Biochemist: How does a nanobody grip a site that combines greasy helical side chains with a strand whose backbone needs hydrogen bonds? Our target is a response regulator receiver domain protein from Hoeflea.

Target: MHHQTGSILVLEDQPLIALDLEELLSGAGFDNLTLLSSCAEAESWLKSNRPDAAILDINLRDGECTEVAHILAARSIPFIIHSGNLKAEADSVFLRGTWIAKPAQPHALLTALHISLAASEAARSD

Starting nanobody: DVQLQESGGGLVQAGGSLRLSCAASGSILSFNDLGWWRQAPGKEREFVARILNYEDTVLADSVKGRFTISIDSAENTLALQMNRLKPEDTAVYYCFAIINDVYWGQGTQVTVSS

Structural biologist: Nothing here is synthesized or tested, so structures and outcomes alike are predictions. Numbering is sequential along each chain, with no antibody scheme. Initially, the binder's CDR1 and CDR2 meet target Leu95 to Thr98, CDR3 pairs with the strand at target Trp99, and the framework covers the helix around target Ile115.

Biochemist: Each round's swaps go into the best design so far. Do Asn32Asp, Arg50Tyr and Asp101Tyr together reduce binding?

Structural biologist: Yes, sharply, in the prediction, and no reliable pose emerges. Binder Asn32 starts out hydrogen-bonded to target Lys87 and the backbone of Leu95 and Gly97, and binder Arg50 to target Thr98. Aspartate cannot donate as an amide does, but blame could lie with any swap.

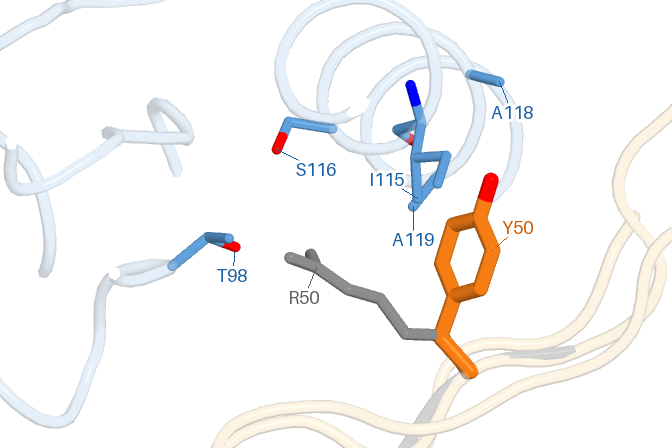
Arg50Tyr overlaid on the earlier pose near target Thr98, Ile115 and Ala119, with the old side chain gray, the new one orange and target residues blue. Each close-up shows one of several predicted models, with close polar atoms joined by dashes; the text follows the consensus of the predictions, so the two can differ.

Biochemist: With Asp33Asn, in CDR1, would binding suffer?

Structural biologist: No, predicted binding improves, and we keep it. The hydrogen bond to target Thr98 survives, and a neutral amide is probably cheaper to bury than a carboxylate. Binder Arg50 loses its bond to Thr98, while binder Asn100 gains a backbone bond to target Ala101.

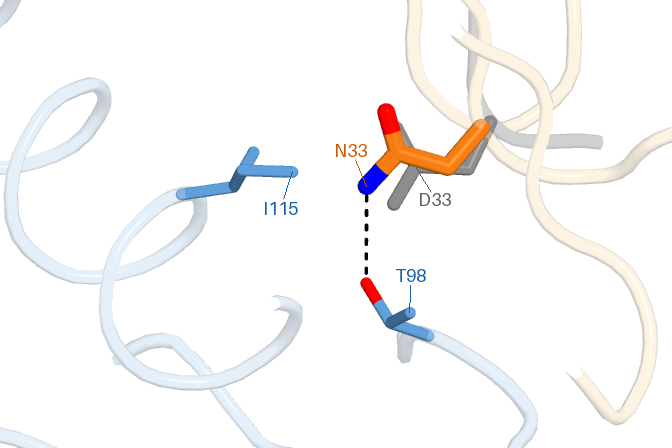
Asp33Asn beside target Thr98 and Ile115.

Biochemist: Do Asn53Ser, Phe96Tyr and Asn100Trp strengthen binding?

Structural biologist: Yes, computed binding strengthens, and all three stay. Binder Trp100 retains the backbone pairing and extends its packing from target Ala101 to Leu86, Trp99 and Ile100, a hydrophobic patch suited to an indole. Binder Ser53 adds a bond to the target's Leu95 backbone, and binder Tyr96 rests on target Ile115 as phenylalanine did. The credit is shared.

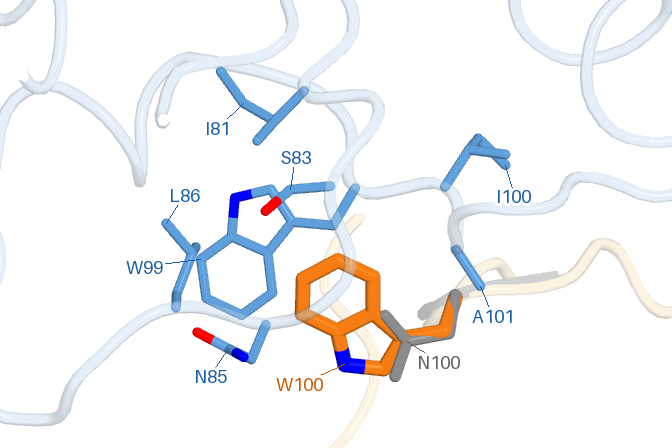
Asn100Trp among target Leu86, Trp99, Ile100 and Ala101.

Biochemist: What would you anticipate from Leu52Ser, Trp100Tyr and Asp101Leu?

Structural biologist: A steep predicted decline, without a trustworthy pose. The swaps shrink binder Leu52, which lies against target Arg96, and the ring on the hydrophobic patch. Lost packing is plausible, but I cannot separate the effects.

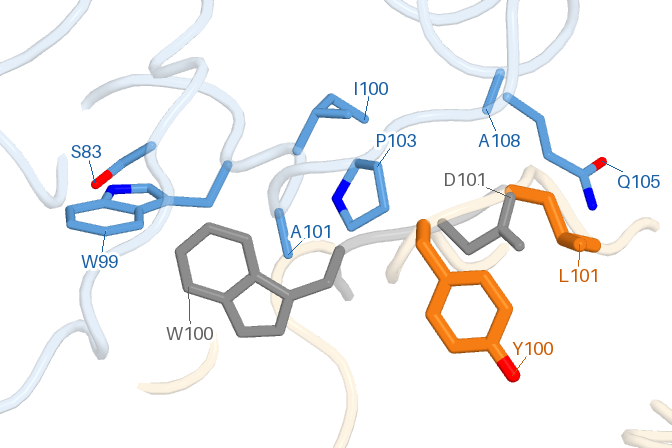
Trp100Tyr and Asp101Leu near target Trp99, Ile100 and Gln105.

Biochemist: Evaluate Leu52Phe alone, in CDR2: better, worse or equivalent?

Structural biologist: Much worse, as modelled. The ring keeps leucine's contact with target Arg96 and reaches Gly97, while binder Asn32 loses its hold on target Thr98 and Trp99. That rearrangement may matter, without necessarily being the cause.

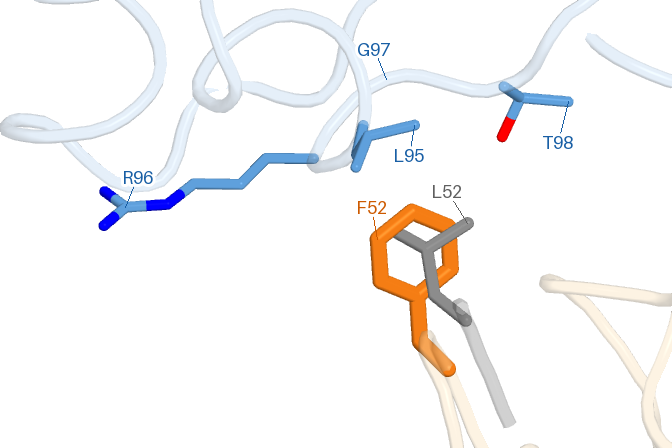
Leu52Phe beside target Arg96 and Gly97.

Biochemist: Consider Asn32Pro. Does it raise, lower or preserve binding?

Structural biologist: It lowers predicted binding greatly. Binder Asn32 bonds to the backbone of target Gly97 and Trp99, whereas proline merely grazes target Lys87. With no hydrogen-bond donor, it presumably leaves that backbone unsatisfied.

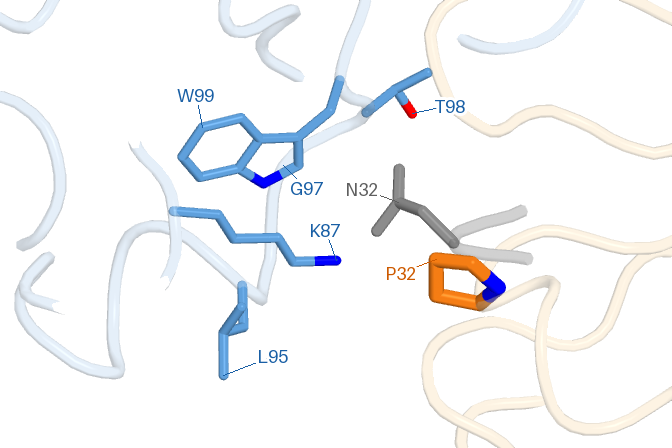
Asn32Pro near target Lys87, Gly97 and Trp99.

Biochemist: Do Glu55Val, Ile99Asn and Val102Ala reduce binding?

Structural biologist: No, computed binding holds, but they are not adopted. Binder position 55 has no stable contact either way, and binder Asn99 largely gives up isoleucine's packing on target Trp99. Binder Ala102 still meets target Ala108 and Thr111, and both its backbone and binder Asp101 gain bonds to target His107. Gains and losses may cancel.

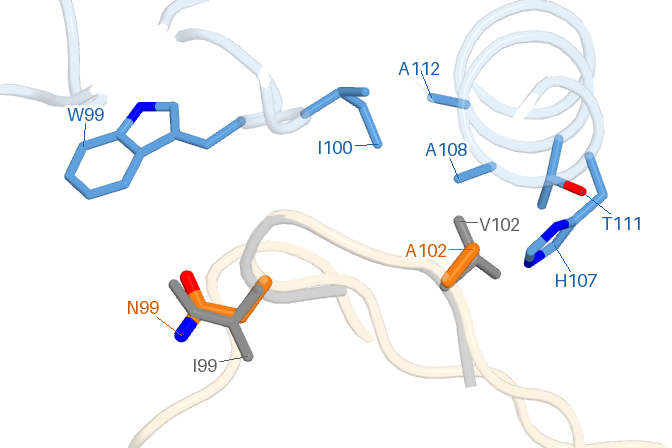
Val102Ala and Ile99Asn near target Trp99, His107, Ala108 and Thr111.

Biochemist: Would binding suffer with Asn32Lys, Asn33Phe and Ser53Asn?

Structural biologist: Yes, badly in the prediction, with no dependable pose. All three binder positions hydrogen-bond to the target stretch from Leu95 to Trp99. A long lysine and a nonpolar ring seem poor substitutes for compact amides.

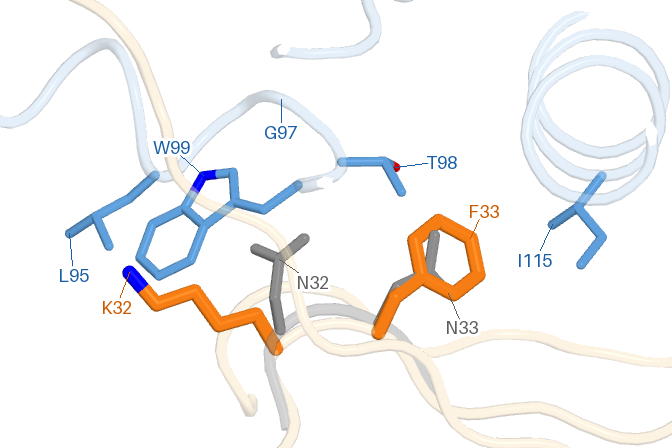
Asn32Lys and Asn33Phe overlaid on the earlier pose near target Gly97, Thr98 and Trp99.

Biochemist: Do Asn33His, Arg50Trp and Val58Met strengthen binding?

Structural biologist: No, predicted binding weakens. Binder His33 keeps the bond to target Thr98, and binder Trp50 spreads beyond target Ala119 to Pro78, Ile115 and Ser116. But binder Met58 loses valine's contact with target Ala122, and binder Ile98 leaves target Ala112. The added bulk may unseat the helix.

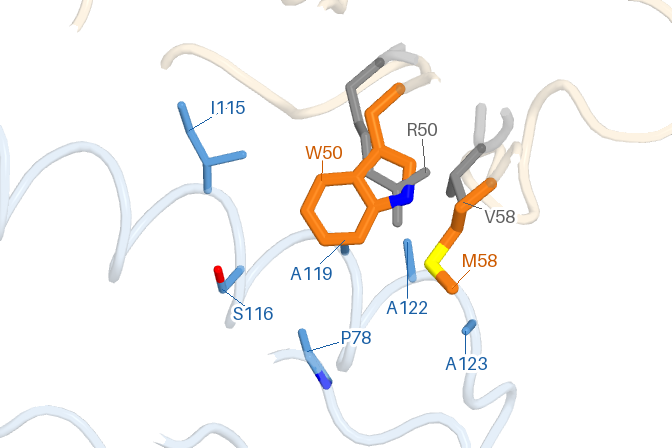
Arg50Trp and Val58Met near target Ile115, Ala119 and Ala123.

Biochemist: What do you expect from Asn32Ser, Leu52Arg and Tyr96Val?

Structural biologist: A large predicted drop, and the pose is uncertain. Serine may not span binder Asn32's backbone bonds, arginine brings like charge toward target Arg96, and valine offers target Ile115 less surface. Any could contribute.

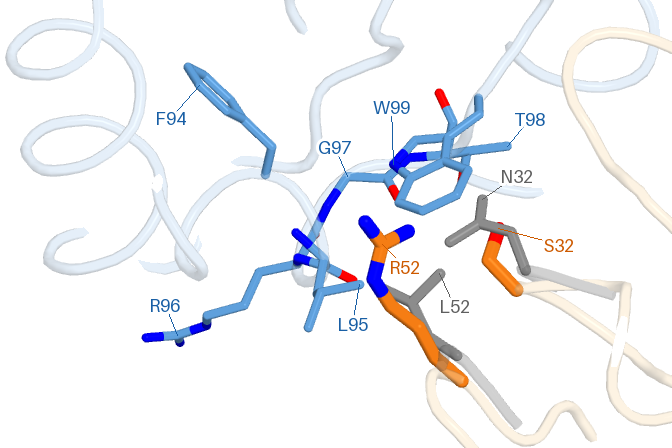
Leu52Arg and Asn32Ser overlaid on the earlier pose near target Arg96, Gly97 and Trp99.

Biochemist: Ser53Asn, Ile98Ser and Trp100Asn: better, worse or equivalent?

Structural biologist: Far worse, by prediction, with no convincing pose. Two swaps restore starting residues. The new one, Ile98Ser, puts a small polar group where isoleucine packs against target Thr98 and Ala112, making it a suspect, though an unproven one.

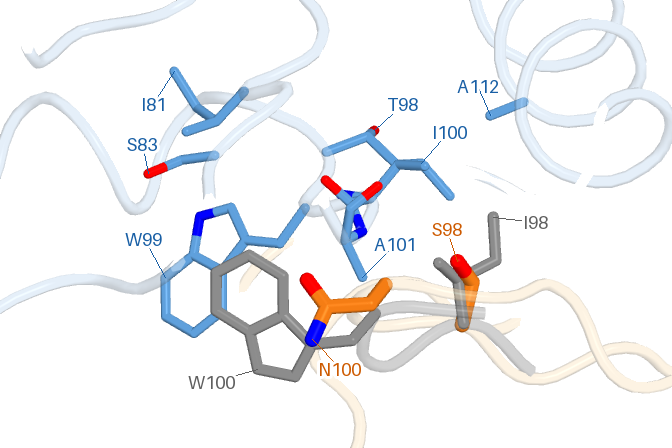
Trp100Asn and Ile98Ser overlaid on the earlier pose near target Thr98, Trp99 and Ala112.

Biochemist: Do Leu52Phe, Ser53Asn and Trp100Gly raise, lower or preserve binding?

Structural biologist: They preserve computed binding, and the best design so far stands. Binder Gly100 loses the indole's packing but still pairs with target Trp99 and Ala101, so that ring seems dispensable here. Binder Asn53 keeps the bond to target Leu95. Binder Phe52 and Asn32 behave as with Leu52Phe alone, so their contacts don't explain the different outcome.

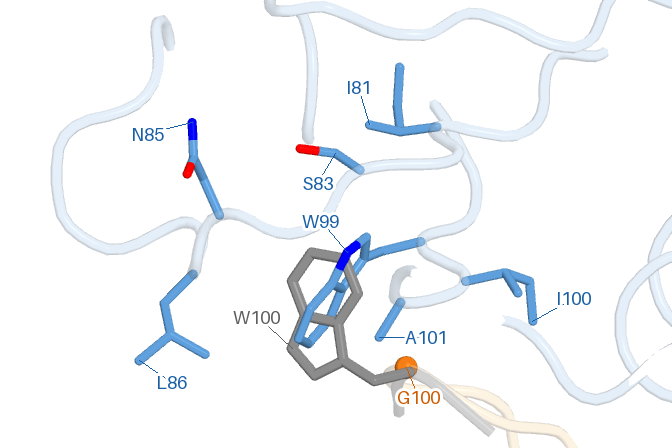
Trp100Gly near target Leu86, Trp99 and Ala101.

Biochemist: Does Arg50Tyr by itself reduce binding?

Structural biologist: Yes, markedly, as modelled. Tyrosine adds target Ile115 to arginine's contact with Ala119, but binder Asn32 and Ser53 lose their bonds to the backbone of target Gly97 and Leu95. The rigid ring may shift those loops.

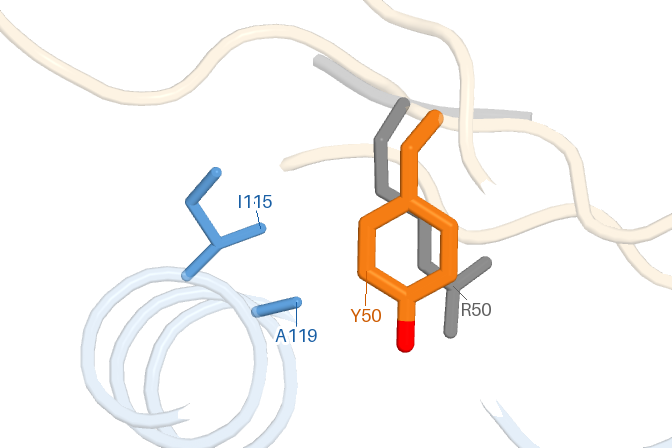
Arg50Tyr against target Ile115 and Ala119.

Biochemist: Would binding suffer with Tyr54Gly, Ile99Asn and Val102Ala?

Structural biologist: No, it is predicted to improve, and this becomes the best design so far. Again binder Asn99 only brushes target Trp99, while binder Asp101 and the Ala102 backbone bond to target His107. Those two swaps were neutral alongside Glu55Val, so the CDR2 swap apparently matters. Neither binder position 54 nor 55 steadily touches the target, leaving the difference unexplained.

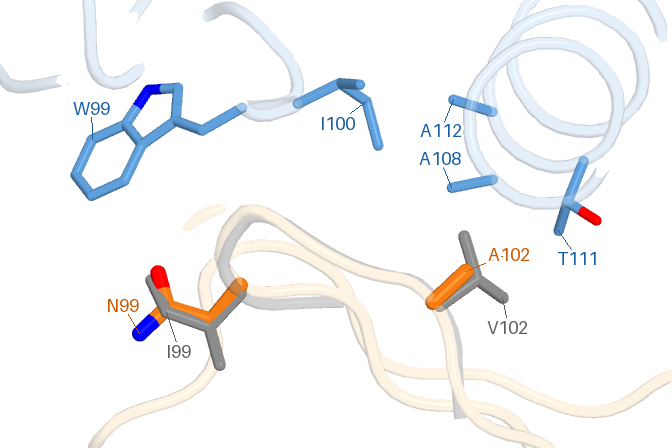
Val102Ala and Ile99Asn near target Trp99, Ala108 and Thr111.

Biochemist: Does Asn99Gln strengthen binding?

Structural biologist: No, predicted binding is about the same, so asparagine stays. Either amide just skims target Trp99, and binder Trp100's lost contact with target Asn85 seems to cost little.

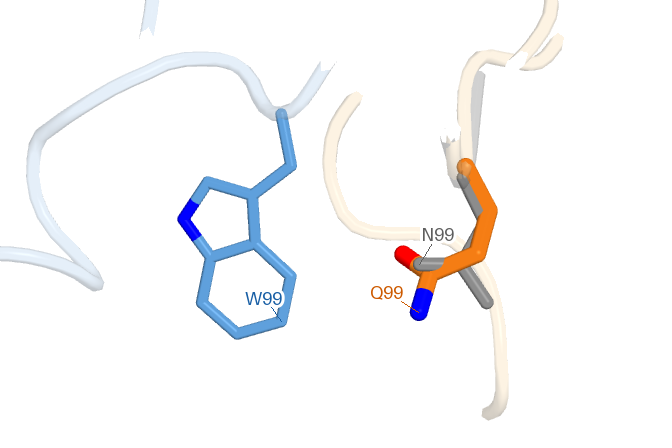
Asn99Gln beside target Trp99.

Biochemist: What would you anticipate from Ile98Thr, in CDR3?

Structural biologist: A severe predicted decline, with no credible pose. Binder Ile98 bridges target Thr98 on the strand and Ala112 on the helix. Threonine is also branched, but shorter and polar, so this spot probably needs hydrophobic filling, consistent with the serine round.

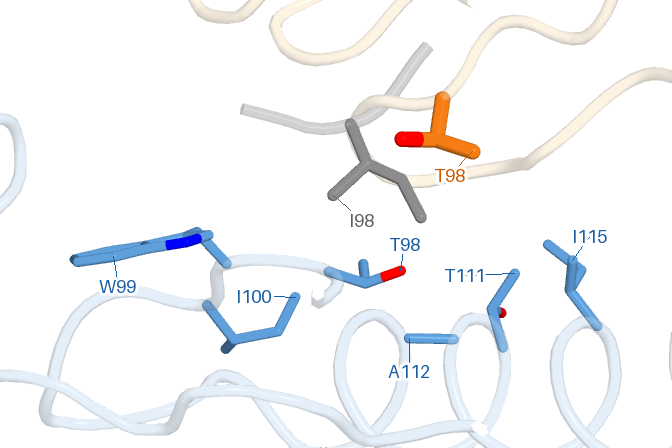
Ile98Thr near target Thr98, Ala112 and Ile115.

Biochemist: How do Leu52Gln, Ser53Asp and Tyr96Phe compare?

Structural biologist: Much worse in the prediction, and the pose is unresolved. Phenylalanine is the starting residue, so I suspect CDR2. Glutamine replaces leucine's greasy contact with target Arg96, and aspartate cannot donate a hydrogen bond to the target's Leu95 backbone.

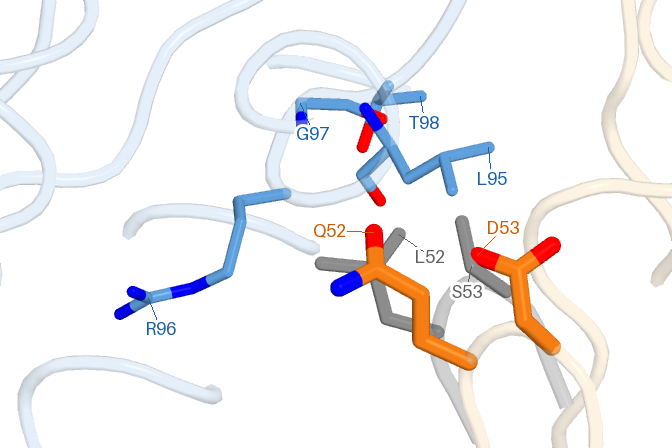
Leu52Gln and Ser53Asp overlaid on the earlier pose near target Leu95 and Arg96.

Biochemist: Consider Asp101Thr. Does it raise, lower or preserve binding?

Structural biologist: It lowers modelled binding substantially, although threonine keeps the bond to target His107 and adds one to Gln105. Binder Ile98 slips off target Thr98, and binder Val58 off target Ala123. Aspartate may suit histidine better, or help position the loop.

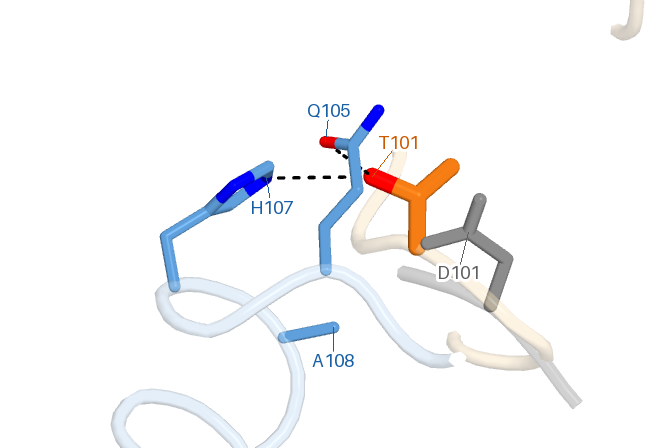
Asp101Thr beside target Gln105 and His107.

Biochemist: Do Arg50Ser, Ser53Gly and Asn99Trp reduce binding?

Structural biologist: Yes, predicted binding falls. Binder Ser50 barely reaches target Ala119, and binder Gly53 loses the bond to target Leu95. The new tryptophan packs against target Leu86 and Trp99, but binder Asn32 and Trp100 stop packing on that target ring, so it may merely displace its neighbours.

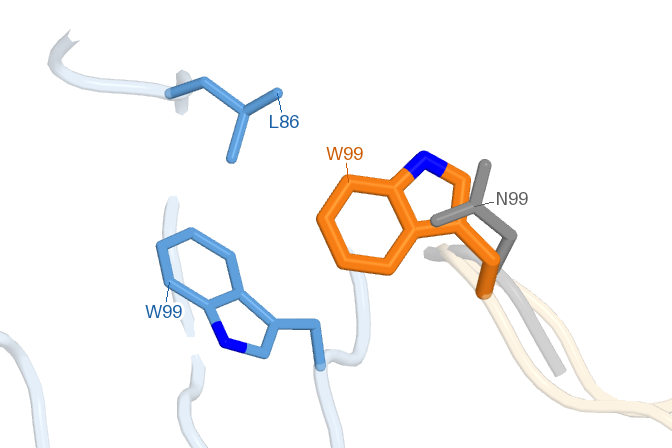
Asn99Trp against target Leu86 and Trp99.

Biochemist: Which design is best overall?

Structural biologist: The one carrying Asp33Asn, Asn53Ser, Tyr54Gly, Phe96Tyr, Ile99Asn, Asn100Trp and Val102Ala. It is predicted to bind far better than the start, with a confidently modelled interface.

Final nanobody: DVQLQESGGGLVQAGGSLRLSCAASGSILSFNNLGWWRQAPGKEREFVARILSGEDTVLADSVKGRFTISIDSAENTLALQMNRLKPEDTAVYYCYAINWDAYWGQGTQVTVSS

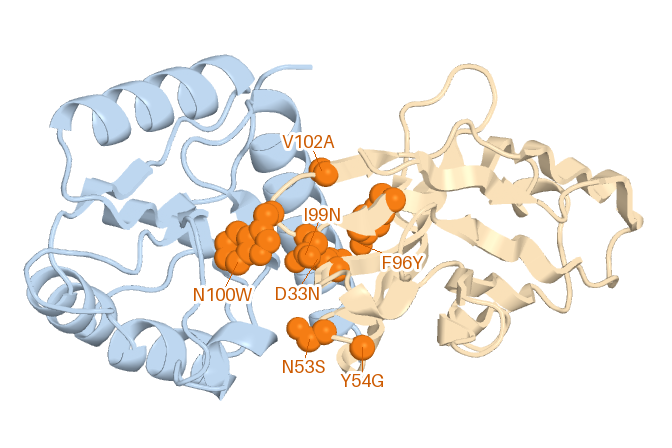
The whole final complex, with the target pale blue, the binder pale orange and side chains that differ from the start as orange spheres.

Biochemist: So what does this target want?

Structural biologist: The predictions favor compact hydrogen-bonding side chains along target Leu95 to Trp99: binder Asn32, Asn33 and Ser53. In CDR3 they favor hydrophobic Ile98 between strand and helix, Asp101 facing target His107, and backbone pairing at binder position 100, where tryptophan fits but is not always needed. Binder Trp37, Phe47, Val58 and Tyr96 supply nonpolar cover for the helix from target Ile115 to Ala123.

Keep binder Arg50 and Leu52, since tyrosine at 50 or phenylalanine at 52 alone greatly weakens predicted binding. Avoid proline at binder position 32, polar residues at 98 and threonine at 101. An extra contact is a poor bargain when it comes with the loss of existing ones.